# Side-chain replacements in an antibody Fv against a bacterial virulence protein

The starting design is an antibody Fv modelled against a bacterial virulence protein, or possibly one domain of it.

Target: MNSEHEIVLYQVDNTNICVSVYYKDETFWLSQKVMAELFDCSTDNISLHLKNIFHEEELDETATTEIFSVVQREGTRDVTRKVKCYNLDAIIAVGYRVNSKKATRFRRMHLKRK

Starting design: VH: DVQLQESGPGLVKPSQSLSLTCSVTGYDEYFVYRDNWIRQFPGNKLEWMGYIGFSGTRIYNPSLKNRVSITRDTSKNQFFLKLNSVTAEDTARYYCTRRVARPLYWGQGTLVTVSA VL: DIVMTQSQKFMSTSVGDRVSITCKASQNINDKLAWYQQKPGQSPKLLIYSASSRQTGVPDRFTGSGSGTDFTLTINNMKSEDLADYFCQQSNSFPYTFGAGTKLELK

This is the structural model for those sequences.
């Protein structure tokens, strides 16, 4: 039984990298750690970009951020943890700020679909 | 380079619905945006009515008590305001705006009068 | 709703003056405060976002300061084109709310 969201594997275009994403409310939600994997950069880099995005009023933090409850197996028990996640708007905004090959490919894919 | 233009009827009768269109033209380097409706009453008071974000998230001012609906047609680069059950107190100049990374674009505003 | 109070509805000033317009929030809004300028017959124009950051194209004689609940827009070396209505707006909490405005007038 799924909780209030689904975990979906997303393959980054032309790479061997797949990331787990939460799917809820017809949009995708990623933690900072998953965004760091997606864009091949540090979590500190992601955190800095998010801080700037919200400081510059590019996005509204409350409308693009949500806390998810995730069940994780630790040893023989399931443990519920809270993970702060960011929706597609925030993911795309971070993608426009990160300077890496994966972020560049992400931006090209997004622009082509426009 | 982005330009916004409001359009719609300037006169609406009480108890009917107000419908406005915001047409967006020009090139935008960013795809992520928030499209707002803001109105200005006689006497210059400003009220934020709500927005629709890139991913379709809609946030409305609760003072409008579910009378407001903001929608869009991305294929035409347009977004829309619908305000139900209007009264004379809804008479105002209605602006559409688009917030993109740092730039905030405003339309010129359109006056809507609610009168019998 | 967060109430934004601009206690000065009108301010008389002269060209060349330093003018300070105040805005007070009914609760902490961190630095989520914007200042707008509106001239007769025009739409509002964003001057300052995030309390102190100038929007592109805004002259450096406009400065914003403050955090928490008390905010100030300062115009140094006032010019005749700066005669307008000035509004503050918070974006810390929904709904976004505006102050009632401060109108700058010539003495």
């Amino acid at each position: 039984m799924n909780s209030e969201h689904e975990i979906v594997l997303y393959q980054v275009d032309n790479t061997n990298i797949c990331v787990s994403v939460y799917y809820k409310d017809e949009t995708f939600w990623l933690s900072q750690k998953v965004m760091a994997e997606l864009f091949d950069c540090s979590t500190d880099n992601i955190s800095l970009h998010l801080k700037n995005i919200f400081h510059e009023e590019e996005l509204d933090e409350t409308a693009t951020t949500e806390i998810f409850s995730v069940v994780q197996r630790e040893g023989t028990r399931d443990v519920t943890r809270k993970v702060k996640c960011y929706n597609l708007d925030a993911i795309i905004a971070v993608g426009y700020r990160v300077n890496s090959k994966k972020a560049t490919r992400f931006r090209r894919m997004h622009l082509k679909r426009k | 380079d982005v330009q916004l233009q409001e359009s719609g009827p300037g006169l609406v009768k009480p108890s009917q619905s107000l419908s406005l269109t915001c047409s967006v033209t020009g090139y935008d380097e960013y795809f992520v945006y928030r499209d707002n409706w803001i109105r200005q009453f006689p006497g210059n008071k400003l009220e934020w009515m709500g927005y629709i974000g890139f991913s379709g998230t809609r946030i409305y001012n609760p003072s409008l008590k579910n009378r407001v609906s903001i929608t869009r047609d991305t294929s035409k680069n347009q977004f829309f305001l619908k305000l139900n059950s209007v009264t004379a107190e809804d008479t105002a100049r209605y602006y559409c705006t688009r917030r993109v990374a740092r730039p905030l674009y405003w339309g010129q505003g359109t006056l809507v009068t609610v009168s019998a | 709703d967060i109430v934004m109070t601009q206690s000065q509805k009108f301010m008389s000033t002269s060209v060349g003056d330093r003018v300070s317009i105040t805005c007070k929030a009914s609760q902490n809004i961190n630095d989520k405060l914007a200042w707008y300028q509106q001239k007769p017959g025009q739409s509002p124009k964003l001057l300052i976002y995030s309390a102190s950051s100038r929007q592109t194209g805004v002259p450096d004689r406009f400065t914003g300061s403050g955090s928490g609940t008390d905010f100030t827009l300062t115009i140094n070396n006032m010019k005749s084109e700066d005669l307008a209505d000035y509004f503050c707006q918070q974006s810390n909490s929904f709904p976004y709310t505006f102050g009632a405005g401060t109108k700058l007038e010539l003495k």

Numbering is sequential along each chain and follows no antibody scheme. The Fv sits over an acidic stretch of the target, E56 to D60, and a neighbouring helix. Heavy-chain R34, R99 and R102 and light-chain S91 and Y96 make polar contacts with the stretch. Heavy-chain V32, F54 and S55 meet the helix around target D89, I92 and A93.

All structures and binding changes here are computed by a model, and none is measured. Each step is compared with the incumbent, the best design so far.

## Step 1: heavy-chain Y51K + light-chain S91R

Heavy-chain Y51, in CDR-H2, only grazes target D60 and A63, while light-chain S91, in CDR-L3, hydrogen bonds to target E57. Predicted binding is reduced. The model finds no reliable pose despite the added positive charge near an acidic surface, and the two effects cannot be separated here.

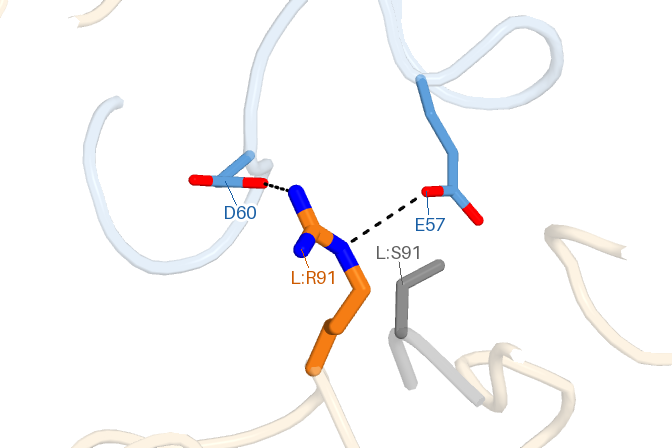
Light-chain S91R near target E57 and D60, with the old side chain gray, the new one orange and target residues blue. Dashes in these pictures mark polar contacts in a single prediction; the text goes by what most predictions agree on, which may be fewer bonds.

## Step 2: light-chain S91Y

Tyrosine replaces the serine that bonds to target E57. This is predicted to impair binding, and the pose becomes uncertain. The hydroxyl survives, but on a long ring that may not fit the serine's space.

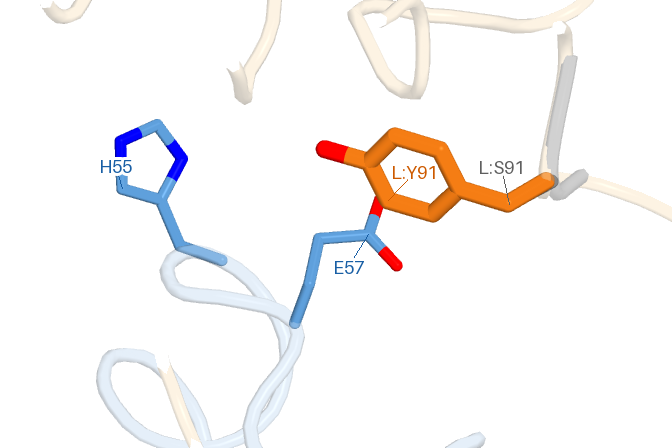
Light-chain S91Y laid onto the earlier pose, with target H55 and E57.

## Step 3: heavy-chain Y51V

The tyrosine at the edge of target D60 and A63 becomes a small, branched valine. The variant is a poorer predicted binder, with no dependable pose. Such faint contacts do not explain the loss; the ring may support nearby binder loops.

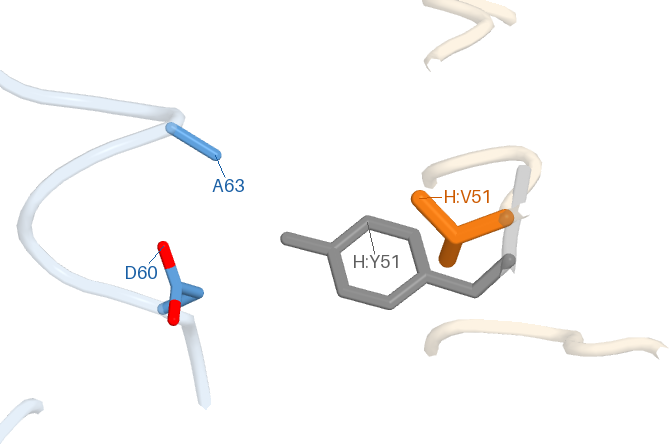
Heavy-chain Y51V with target D60 and A63.

## Step 4: heavy-chain Y30L

Y30, in CDR-H1, has no consistent contact with the target. Predicted binding is essentially unchanged. Leucine just brushes target Y96, while heavy-chain S55 gains packing on target L88 and heavy-chain F54 loses it on target D89. The position seems peripheral in this pose, and tyrosine stays.

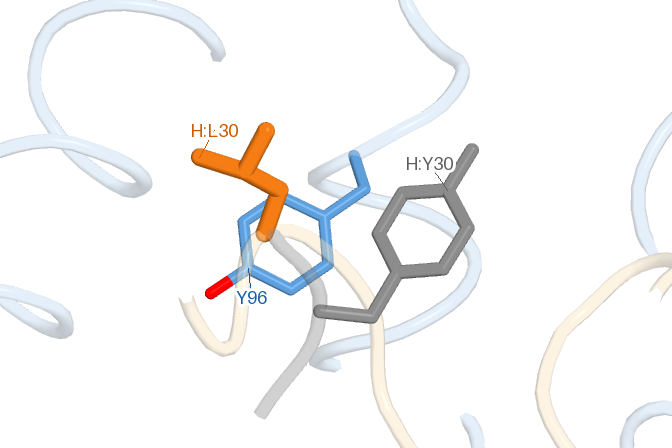
Heavy-chain Y30L with target Y96.

## Step 5: light-chain Y49S

This framework tyrosine rests against target E56. The replacement is predicted to be about neutral. Serine hydrogen bonds to target E57, and heavy-chain Y51, S55 and R102 gain contacts, but light-chain K32, S50 and S91 lose hydrogen bonds. Gains and losses apparently cancel, and the incumbent stands.

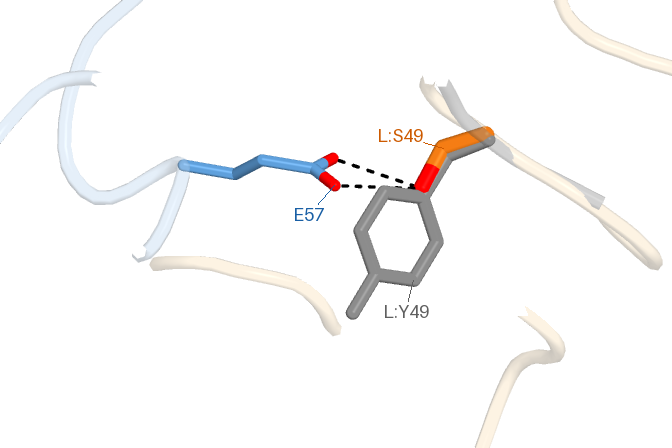
Light-chain Y49S near target E57, with the old binder laid onto the new pose.

## Step 6: heavy-chain F54Y + R99H

F54, in CDR-H2, packs against target D89 and I92. R99, in CDR-H3, bonds to the backbone of target E56 and lies against E57. By the model, the pair is less likely to bind, and no clear pose emerges. The added hydroxyl may crowd the helix, or histidine may lack arginine's reach and charge; either could be responsible.

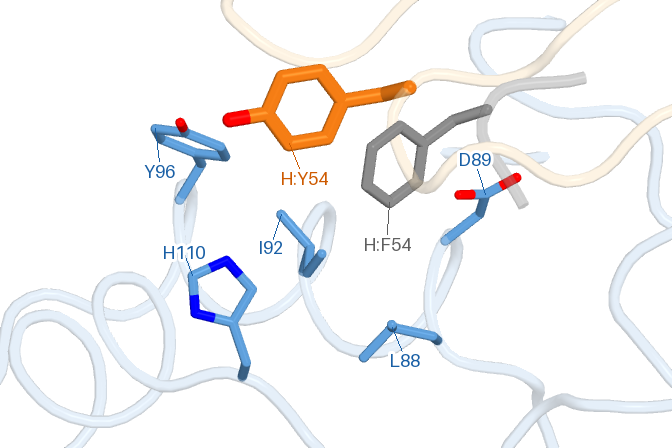
Heavy-chain F54Y with target L88, D89, I92, Y96 and H110.

## Step 7: heavy-chain Y51H

Histidine puts a smaller, polar ring in place of the tyrosine skimming target D60 and A63. Predicted binding is reduced, without a trustworthy pose. Taken with the valine result, this suggests that tyrosine's size or hydroxyl matters and that a ring alone is insufficient.

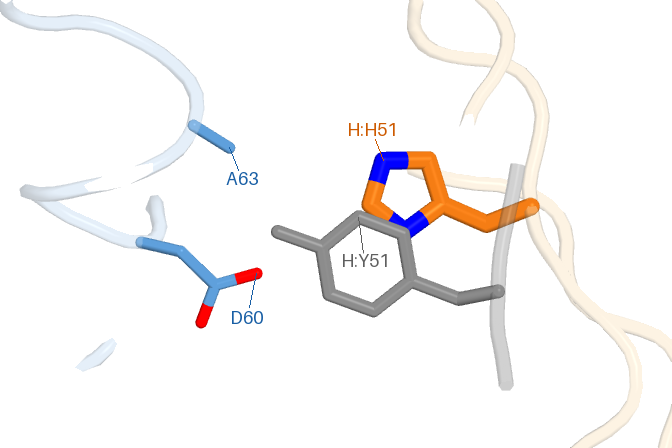
Heavy-chain Y51H with target D60 and A63.

## Step 8: heavy-chain V32I

V32, in CDR-H1, sits against target L59 and A93. The replacement is predicted to improve binding and enters the incumbent. Isoleucine keeps both contacts and reaches target E58 and Y96, so its extra carbon probably fills spare room between loop and helix. Heavy-chain S55 gains packing on target L88, and heavy-chain T57 engages target A63 and N87. Heavy-chain A101 and light-chain K32 and S50 give up contacts.

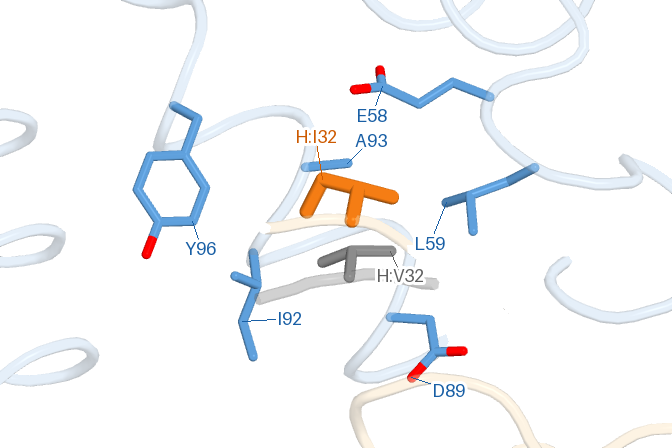
Heavy-chain V32I among target E58, L59, D89, I92, A93 and Y96.

## Step 9: heavy-chain R34N

In the incumbent, this CDR-H1 arginine bonds to the backbone of target E57 and E58, packs against L59 and forms a salt bridge with D60. Predicted binding is greatly reduced, and the model cannot place the variant with confidence. Short, neutral asparagine presumably cannot span the loop or balance its charge.

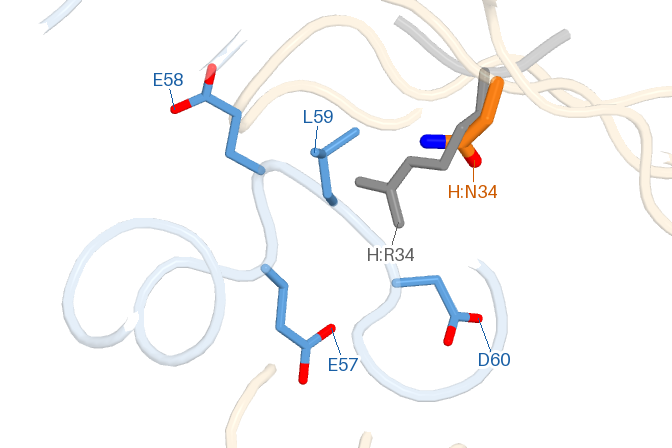
Heavy-chain R34N with target E57, E58, L59 and D60.

## Step 10: light-chain S91R

Arginine, this time alone, replaces the serine bonded to target E57. The result is a poorer predicted binder. A salt bridge with E57 forms, and heavy-chain F31, R34 and R99 gain contacts. However, heavy-chain I32 loses target Y96, and heavy-chain S55 loses its packing on target L88 and its backbone bond to D89. As with tyrosine, bulk may be the problem, here shifting the fit against the helix.

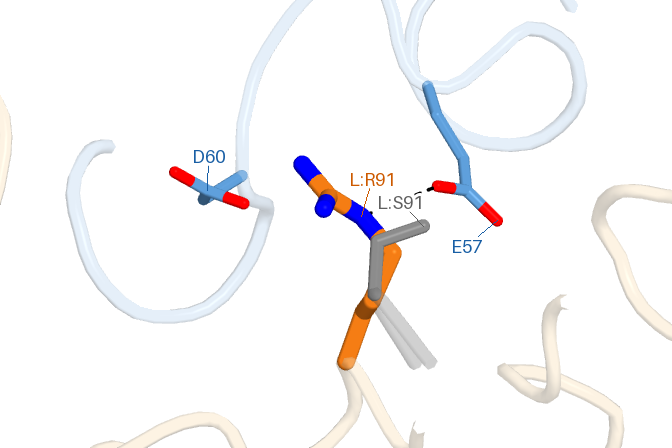
Light-chain S91R with target E57 and D60.

## Step 11: light-chain Y96F

This replacement removes the CDR-L3 hydroxyl that bonds to target D60. It is predicted to be deleterious. Phenylalanine only packs against D60, heavy-chain T57 loses target A63 and N87, and light-chain K32 loses target E57. The carboxylate appears to need a hydrogen-bond donor here.

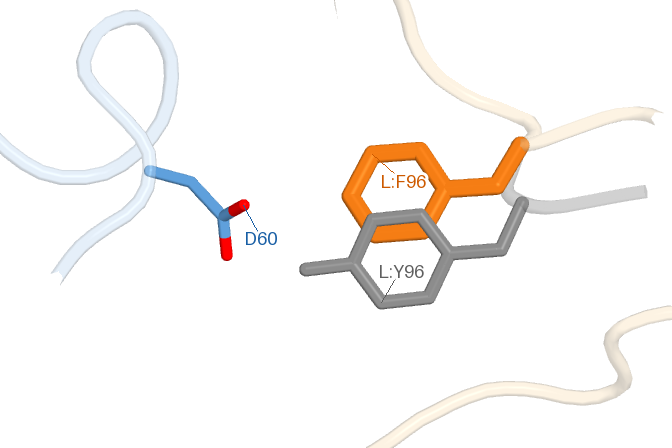
Light-chain Y96F with target D60.

## Step 12: heavy-chain G56R

G56, in CDR-H2, makes only marginal contact with target D89. The variant is far less likely to bind, by the model, and has no settled pose. Glycine permits backbone angles that other residues resist, so arginine may distort the loop, though the contacts do not establish this.

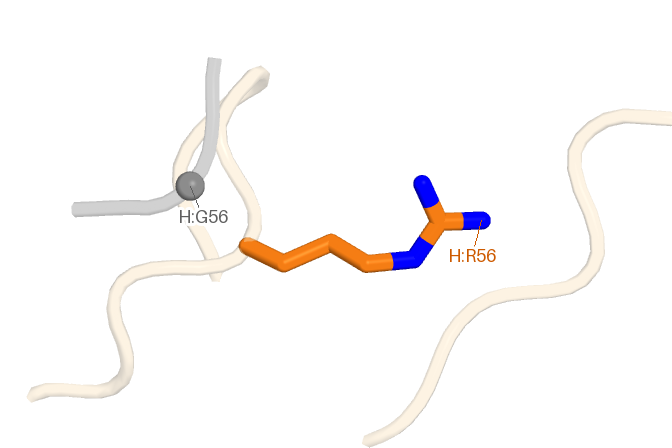
Heavy-chain G56R, with no target residue close enough to be drawn.

## Step 13: heavy-chain T57K

T57, also in CDR-H2, packs against target A63 and hydrogen bonds to N87 and D89. Lysine is predicted to impair binding. It bonds only to the backbone of A63, and heavy-chain R34 and S55 lose contacts, although heavy-chain A101 and light-chain K32 and S50 regain theirs. Lysine probably overshoots partners that a short hydroxyl side chain reaches well.

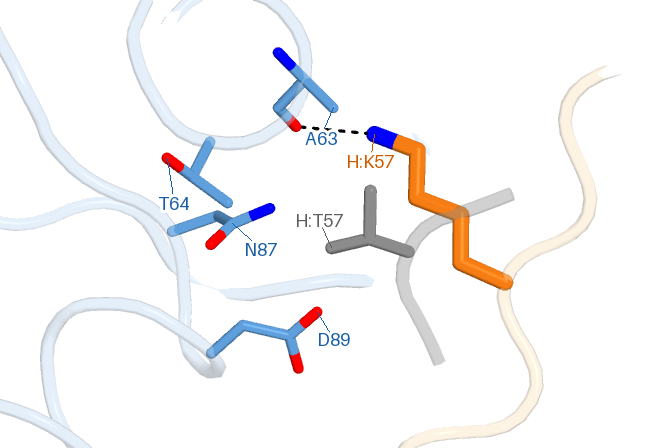
Heavy-chain T57K with target A63, T64, N87 and D89.

## Step 14: heavy-chain G53S + A101K

G53, in CDR-H2, grazes target D89, and A101, in CDR-H3, has only slight contact with target E56 and E57. Predicted binding is improved, and both replacements are carried forward. S53 hydrogen bonds to D89, while K101 packs against E56 and forms a salt bridge with it. These gains plausibly outweigh lysine's closeness to positively charged target R97 and the contacts lost by heavy-chain S55 and T57. Neither replacement is tested alone, so neither can take the credit.

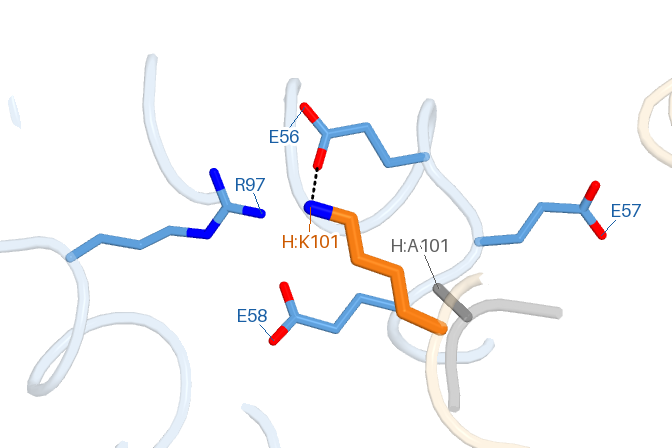
Heavy-chain A101K with target E56, E57, E58 and R97.

## Step 15: light-chain F94L

F94, in CDR-L3, lies against target D60 and A63. Leucine is predicted to be beneficial and joins the incumbent. It retains only the D60 contact, but light-chain Y96 now packs there too, and heavy-chain K101 shifts its packing from target E56 to E58. The smaller side chain may let its neighbours settle around the acidic loop.

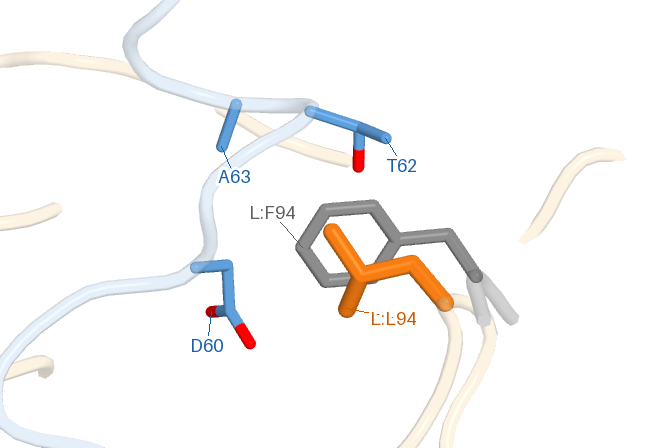
Light-chain F94L with target D60, T62 and A63.

## Step 16: heavy-chain R34T

Threonine replaces the arginine that holds the backbone of target E57 and E58 and the side chains of L59 and D60. Predicted binding is reduced. Threonine makes no lasting target contact, heavy-chain Y51 loses its packing on D60, and heavy-chain T57 loses its bonds to target N87 and D89. As with asparagine, missing length and charge are the likely cause.

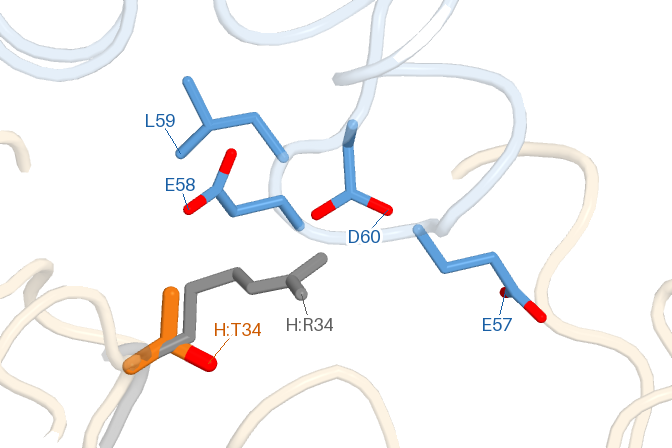
Heavy-chain R34T with target E57, E58, L59 and D60.

## The final design

The best design carries heavy-chain V32I + G53S + A101K and light-chain F94L. It is a far better predicted binder than the starting design, with a confidently modelled interface.

Final design: VH: DVQLQESGPGLVKPSQSLSLTCSVTGYDEYFIYRDNWIRQFPGNKLEWMGYISFSGTRIYNPSLKNRVSITRDTSKNQFFLKLNSVTAEDTARYYCTRRVKRPLYWGQGTLVTVSA VL: DIVMTQSQKFMSTSVGDRVSITCKASQNINDKLAWYQQKPGQSPKLLIYSASSRQTGVPDRFTGSGSGTDFTLTINNMKSEDLADYFCQQSNSLPYTFGAGTKLELK

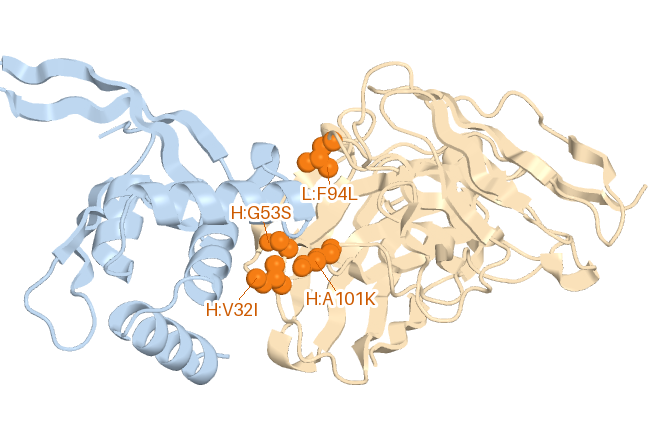
The final complex, with the target pale blue, the binder pale orange and side chains that differ from the start as orange spheres.

## What this target wants from a binder

Along the acidic stretch, the predictions favor well-placed charges and hydrogen-bond donors. Heavy-chain position 34 needs arginine's reach, while heavy-chain R99 and K101 pair with target E57 and E56, respectively. Tyrosines at heavy-chain 51 and light-chain 96 both bond to target D60 in the final model. Light-chain 91 is best left as a small serine, and light-chain 94 does better with leucine than phenylalanine.

At the helix, the predictions favor hydrophobic packing beside short polar side chains. Heavy-chain I32 fits against target L59 and A93, heavy-chain F31 and F54 cover target I92, and the hydroxyls of heavy-chain S53, S55 and T57 surround target D89. The separate contributions of S53 and K101 remain unknown.

The predictions argue against shortening heavy-chain R34, exchanging heavy-chain Y51 or removing the hydroxyl of light-chain Y96. They also disfavor long, positive side chains at light-chain 91 and heavy-chain 56 and 57: even on this acidic surface, added charge seems to help only where the side chain fits.